The target is a transcriptional coactivator p15 (PC4) C-terminal domain-containing protein from a marine sediment metagenome.

Target sequence: MSRPTEQSEVVAEFERADGVTLLRVGIGKNGEPYVDLRNYWQPTDADDWAPTKKGVRLHGEQLSKLIEALQQAKSKLDKLYA

Starting nanobody, numbered sequentially along the chain: QVQLQESGGGLVQAGGSLRLSCKASGIIVESLRMTWYRQAPGKERELVALITTSGEIKTVDSVKGRFTISRDNVQNTVYLEMNNLKPEDTAVYYCNASLLSELRRYWGQGTQVTVSS

A model of the two together, with the target as the first chain:
Amino acid sequence: MSRPTEQSEVVAEFERADGVTLLRVGIGKNGEPYVDLRNYWQPTDADDWAPTKKGVRLHGEQLSKLIEALQQAKSKLDKLYA
Amino acid sequence: QVQLQESGGGLVQAGGSLRLSCKASGIIVESLRMTWYRQAPGKERELVALITTSGEIKTVDSVKGRFTISRDNVQNTVYLEMNNLKPEDTAVYYCNASLLSELRRYWGQGTQVTVSS
């Protein structure tokens, strides 16, 4: 018996001294592409960083909508600081 | 292959000072989140200090003001300067590197620090 293995790539790191948030892309167990934005924590014993429950995963088809929304969010933020 | 080698441990009297070194090979420390951990006899391994890839520093309360982490990109080495050492600082000190783009962590083999009263 084998368990499907998730494959992913880190696209961006949002590092702070108190924690790390990663943006990853990958292919899920069902073969469906995804984007994941999630907090990670630094274990004391493990060789790898560990994901937390604080995060969101979107399927690849939702990415264009997210990009458009983030551009609108940036425009609104720029007006707040103008 | 990424390797980390700690050095600078030893026996020191309470109130004394030591500087630990963590020399890296196979990777540039400038691109790494570098962390010092320690493990005292009979205790869990604990974080002591870290320096982010951008140079932001975190030091735990029990050693704040006494320990300082720094990074030397020319020597490809991270340091832990330990001042005003106390017997409770006695532990094996481990250097750890995180390559966040790969979600990988690398460990040194540790260096013993013993503080006599």
């Amino acid at each position: 018996m084998s368990r499907p293995t998730e494959q992913s790539e880190v696209v961006a790191e949002f590092e702070r001294a108190d924690g790390v948030t990663l943006l990853r892309v990958g292919i899920g167990k069902n073969g469906e592409p995804y984007v994941d934005l999630r907090n990670y924590w630094q274990p004391t014993d493990a060789d790898d960083w560990a994901p937390t429950k604080k995060g969101v995963r979107l399927h690849g088809e939702q990415l264009s909508k997210l990009i458009e929304a983030l551009q609108q969010a940036k425009s609104k933020l720029d007006k707040l600081y103008a | 292959q990424v390797q980390l080698q700690e050095s600078g441990g030893g026996l020191v009297q309470a109130g004394g000072s030591l500087r630990l070194s963590c020399k890296a090979s196979g990777i540039i420390v400038e691109s790494l989140r570098m962390t010092w951990y320690r493990q005292a006899p009979g205790k869990e391994r604990e974080l002591v200090a870290l320096i982010t890839t951008s140079g932001e520093i975190k030091t735990v309360d029990s050693v704040k003001g006494r320990f300082t982490i720094s990074r030397d990109n020319v020597q490809n080495t991270v340091y832990l300067e330990m001042n005003n050492l106390k017997p409770e600082d006695t532990a094996v000190y481990y250097c750890n590197a995180s390559l966040l783009s790969e979600l990988r962590r690398y460990w040194g083999q540790g260096t013993q620090v013993t503080v006599s009263s």

The structures and changes in binding described here are predictions, not measurements.

For L50I, the model expects binding to fall sharply from that of the starting design, which remains the template, the best design so far. Binder Leu50, in CDR2, rests against target Ala17, whereas the mutant has no reliable binding geometry. Isoleucine is just as large but branches nearer the backbone, so shape probably matters here.

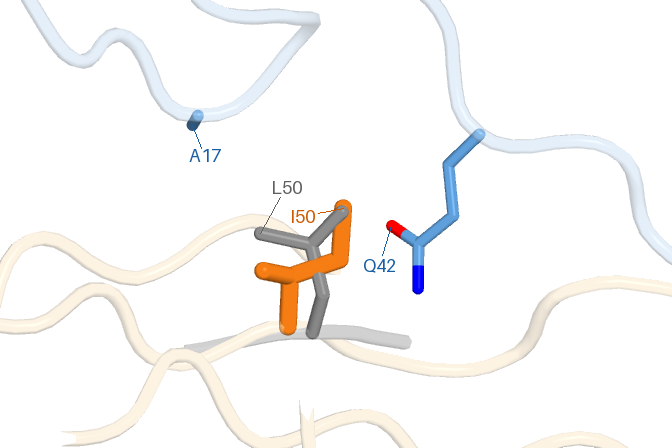
L50I beside target Ala17 and Gln42, with the old side chain gray, the new one orange and target residues blue. Throughout, dashed lines are the polar contacts of just the one model drawn; some don't hold up in repeat predictions, and the text doesn't count them.

The I57Y/L103M mutant has a higher predicted affinity than the template. In CDR3, binder Leu103 lies against target Val10, Leu22, Tyr40 and Trp49; methionine keeps the first three and trades packing on Trp49 for Arg24. Binder residue 57, in CDR2, only grazes target Ala17 before and after. Elsewhere, binder Arg33 gains contact with target Val20, while binder Arg105 loses its hydrogen bond to target Pro43. Flexible methionine may suit its largely nonpolar patch, but neither mutation is tested alone. Both enter the template.

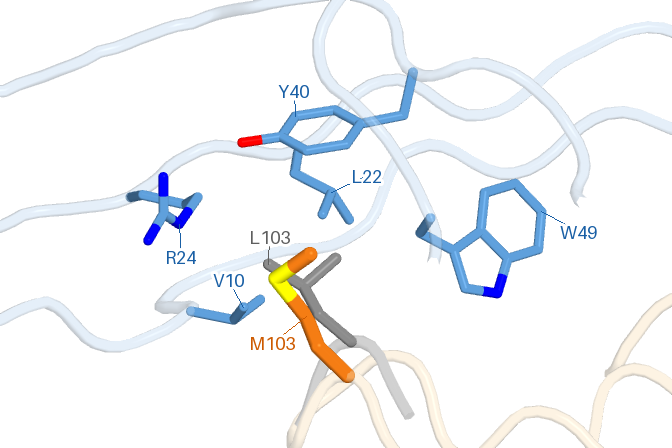
L103M among target Val10, Leu22, Arg24, Tyr40 and Trp49.

With L50S/T53Y, modelled binding deteriorates severely, and the template stands. Binder Thr53, in CDR2, hydrogen-bonds to target Glu15 through both backbone and side chain; the mutant cannot be placed with confidence. Serine may leave target Ala17 poorly covered, or a rigid tyrosine ring may fit badly beside Glu15, but the effects cannot be separated.

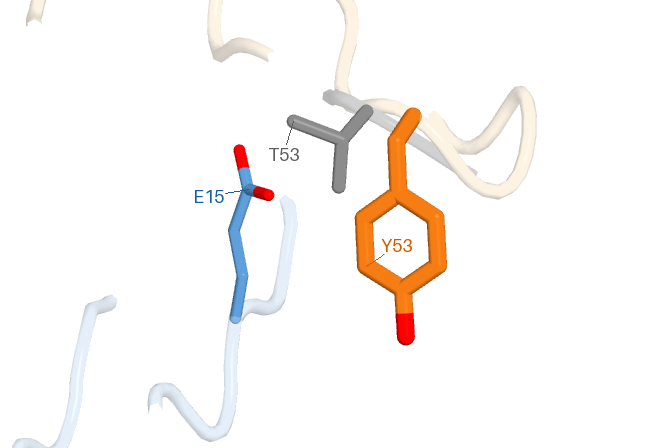
T53Y near target Glu15, with the mutant overlaid on the template's pose.

The binder with T53S is predicted to fall far short of the template and is set aside. Serine retains a hydroxyl that could bond to target Glu15, yet no convincing complex emerges. Threonine's methyl group may help orient the side chain, although the contacts alone do not explain so large a loss.

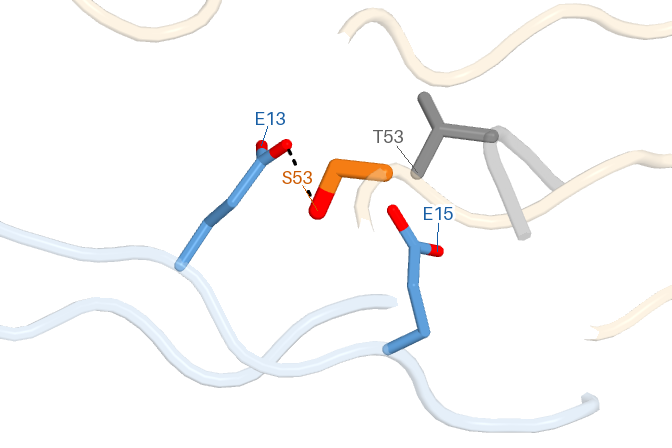
T53S beside target Glu13 and Glu15.

R105E brings a steep decline in computed affinity and is not kept. In the template, CDR3 residue Arg105 lies against target Pro43 and Trp49 and hydrogen-bonds to the backbone of Asp45 and Asp47. The mutant finds no dependable position. Glutamate's side chain cannot donate hydrogen bonds, and this acidic target loop probably repels its charge.

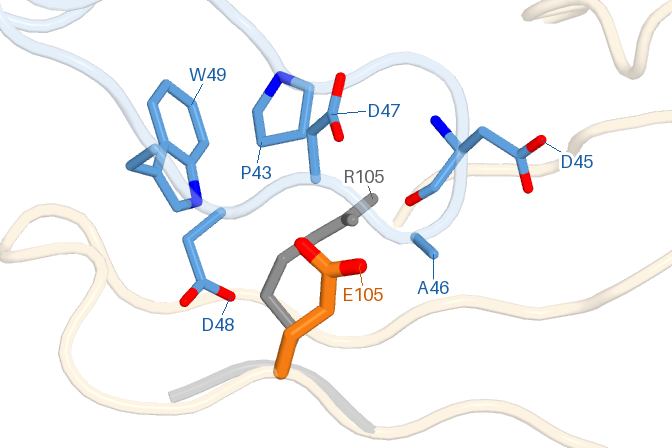
R105E overlaid on the template's pose, near target Pro43, Asp45, Asp47, Asp48 and Trp49.

For L50F/K58W, binding is expected to drop far below that of the template, which is retained. Binder Leu50 and Lys58, both in CDR2, touch target Ala17, and the mutant's placement is uncertain. Two aromatic rings may crowd the target turn that carries this alanine, though either mutation could be responsible.

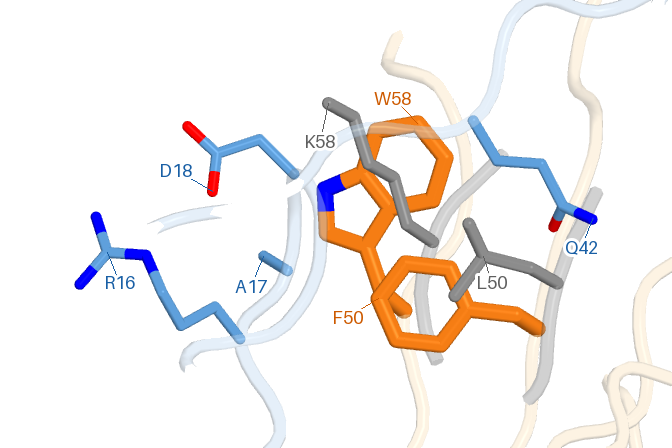
L50F/K58W around target Arg16, Ala17, Asp18 and Gln42.

The predicted affinity of S98F is much lower than the template's, so serine stays. Binder Ser98, in CDR3, both touches and hydrogen-bonds to target Trp49. Phenylalanine removes the hydroxyl and adds a large ring where room seems scarce, which could explain why no credible complex forms.

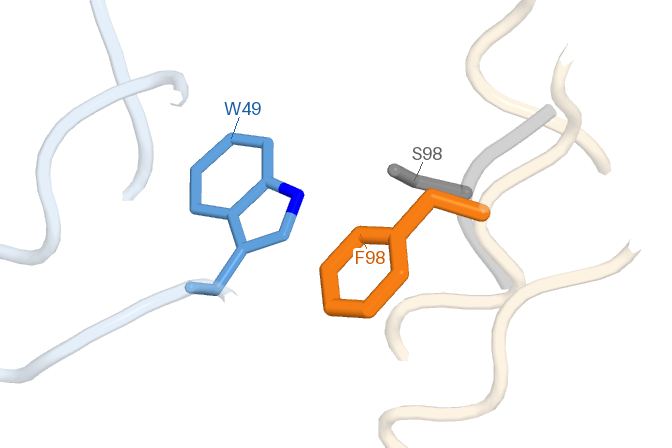
S98F next to target Trp49.

With R33S/L100T, computed binding worsens greatly, and neither mutation is kept. Binder Arg33, in CDR1, forms a salt bridge with target Glu15, hydrogen-bonds to Gln42 and the backbone of Arg16 and Ala17, and leans on Val20 and Trp49. Binder Leu100, in CDR3, covers target Glu13, Glu15, Val20 and Trp49. The mutant has no well-defined binding mode. Shorter side chains probably cannot span this surface, but each mutation's share of the loss is unknown.

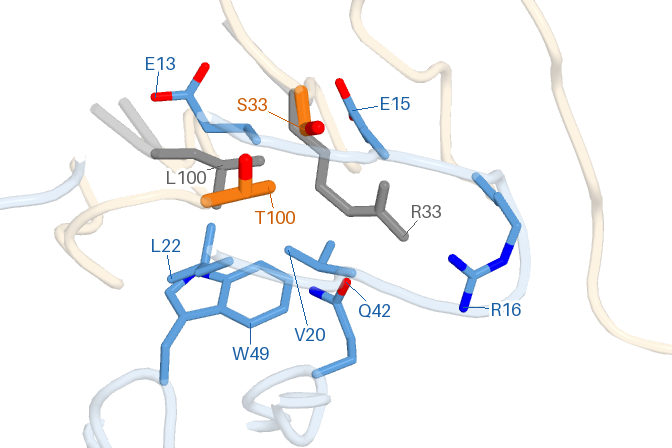
R33S/L100T overlaid on the template's pose, near target Glu13, Glu15, Arg16, Val20, Gln42 and Trp49.

The R33Y binder is predicted to underperform the template by a wide margin and is discarded. It cannot be positioned reliably on the target. Tyrosine offers bulk, but neither a charge to pair with target Glu15 nor arginine's array of hydrogen-bond donors, suggesting that size alone is insufficient here.

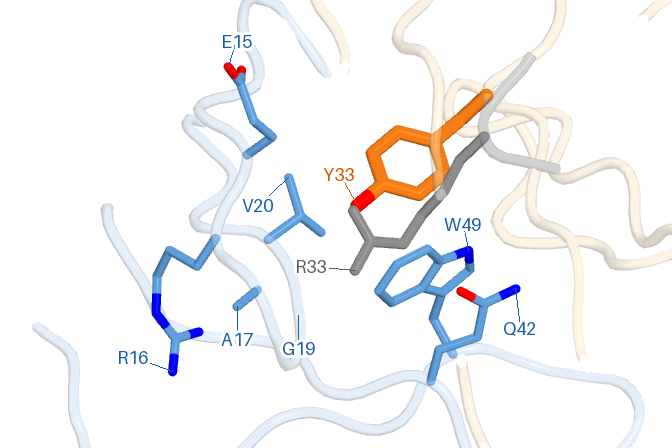
R33Y among target Glu15, Arg16, Ala17, Val20, Gln42 and Trp49.

S98Y causes a large decline in predicted affinity, leaving the template unchanged. The close fit of binder Ser98 to target Trp49 gives way to an uncertain complex. Tyrosine has a hydroxyl, but holds it much farther from the backbone; together with S98F, this points to a site too tight for a ring.

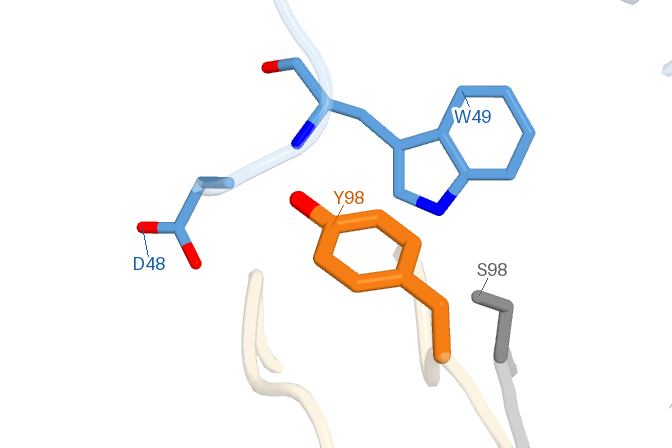
S98Y overlaid on the template's pose, beside target Asp48 and Trp49.

For R105Q, the model expects binding to rise. Where binder Arg105 bonds to the backbone of target Asp45 and Asp47, glutamine hydrogen-bonds to target Gln42 and the backbone of Pro43 and Ala46. It also pairs main chain to main chain with Asp47 and stays against Trp49. The surrounding network shifts: binder Arg33 loses its bond to target Gln42, and framework Arg45 gains contact with target Thr44. Glutamine resembles glutamate in shape, so the contrast with R105E suggests that the loop welcomes a hydrogen-bond donor and needs no positive charge. This mutant becomes the template.

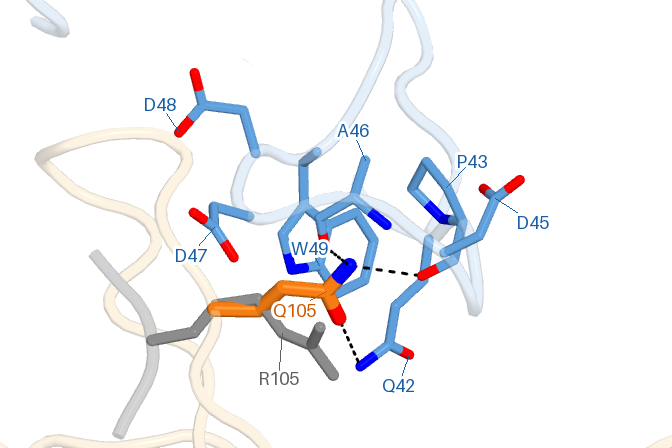
R105Q beside target Gln42, Pro43, Asp45, Ala46, Asp47 and Trp49.

The T53R mutant's modelled affinity is higher than that of the new template. Binder Thr53 engages only target Glu15. Arginine preserves the backbone hydrogen bond and the packing there, and replaces the hydroxyl's bond with salt bridges to target Glu13 and Glu15. Its length and charge appear well matched to glutamates lying on the same face of a strand. The mutation is carried forward.

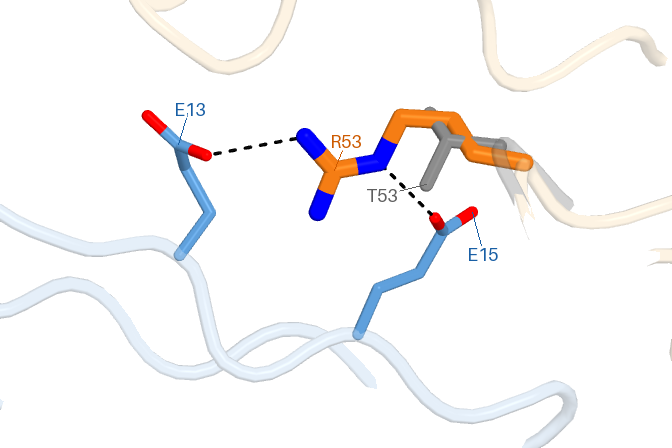
T53R with target Glu13 and Glu15.

With E56K, predicted binding deteriorates sharply, and the template is retained. Binder Glu56, in CDR2, touches target Ala17 and hydrogen-bonds to its backbone; the mutant yields no trustworthy complex. Glutamate probably accepts that bond from a backbone amide, a role that lysine's side chain cannot fill.

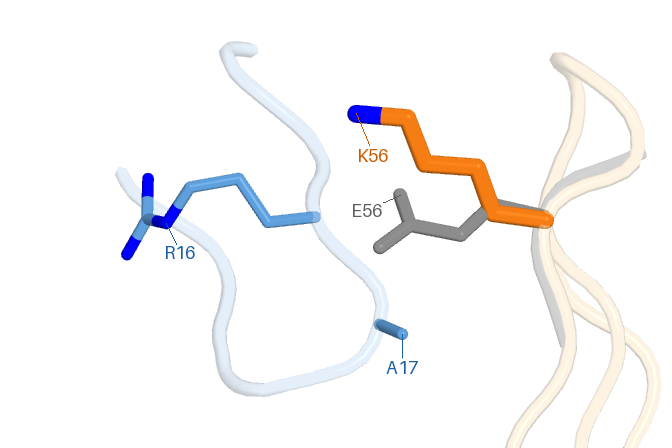
E56K overlaid on the template's pose, near target Arg16 and Ala17.

The binder with L100M is expected to bind far more weakly than the template and is dropped. Like leucine, Met100 touches target Glu13, Val20 and Trp49, but it exchanges Glu15 for Leu22, and binder Lys58 loses contact with target Ala17. Branched leucine may fill the site more snugly, though these modest shifts do not fully account for the loss.

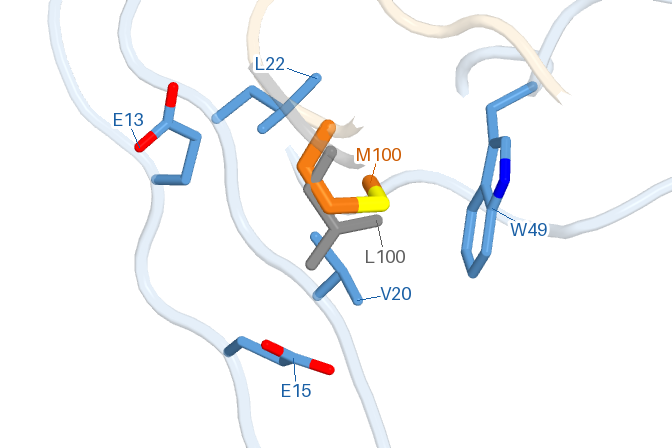
L100M among target Glu13, Glu15, Val20, Leu22 and Trp49.

E56Q/S101F shows a large decline in computed affinity and is not adopted. In the template, Glu56 bonds to target Ala17, while Ser101, in CDR3, only brushes target Val10 and Glu13. The mutant's binding geometry is unresolved. Losing the charge at 56, adding bulk at 101, or both could be the cause.

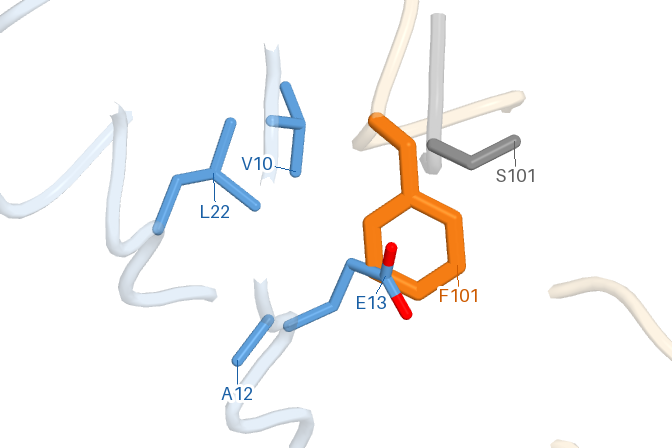
S101F overlaid on the template's pose, near target Val10, Ala12, Glu13 and Leu22.

For S101G, the model expects binding to fall steeply, and the template stands. No reliable complex is found, which the marginal contact of binder Ser101 with target Val10 and Glu13 does not explain. Glycine may loosen the CDR3 turn that presents Leu100 and Met103.

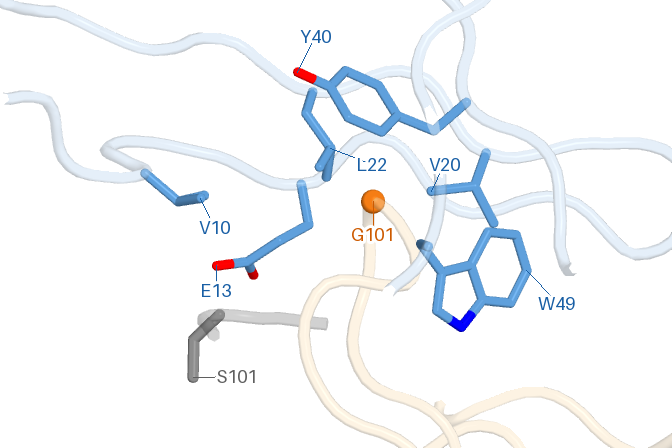
S101G overlaid on the template's pose, with target Val10, Glu13, Val20, Leu22, Tyr40 and Trp49.

The best design is therefore I57Y/L103M/R105Q/T53R. It is predicted to bind far better than the starting nanobody, and its interface is modelled with moderate confidence.

Final sequence: QVQLQESGGGLVQAGGSLRLSCKASGIIVESLRMTWYRQAPGKERELVALITRSGEYKTVDSVKGRFTISRDNVQNTVYLEMNNLKPEDTAVYYCNASLLSEMRQYWGQGTQVTVSS

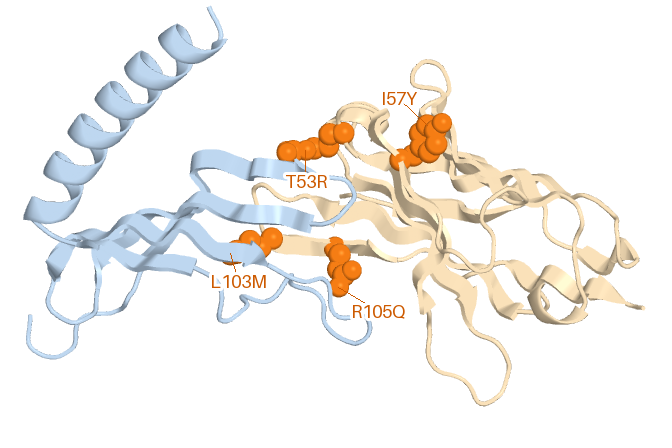
The final complex, with the target pale blue, the binder pale orange and side chains that differ from the start as orange spheres.

The predictions favor a binder that meets the target's acidic strand with long, positive side chains: Arg33 for target Glu15, and Arg53 for both Glu13 and Glu15. Around target Ala17, they favor leucine at binder position 50 and glutamate at 56, with Thr52 and Lys58 alongside. Target Trp49 is best served by the binder's small, polar Ser98 and by Leu100, while Met103, tested only together with Tyr57, covers target Val10, Leu22, Arg24 and Tyr40. The target loop from Gln42 to Asp48 prefers neutral, hydrogen-bonding glutamine at binder position 105, supported by framework Tyr37, Arg45 and Trp107 and by a salt bridge from binder Arg104 to target Asp48.

In the binder, the predictions argue against aromatic rings at 33 and 98, glutamate at 105 and lysine at 56. They also disfavor seemingly mild changes: isoleucine at 50, serine at 53, methionine at 100 and glycine at 101.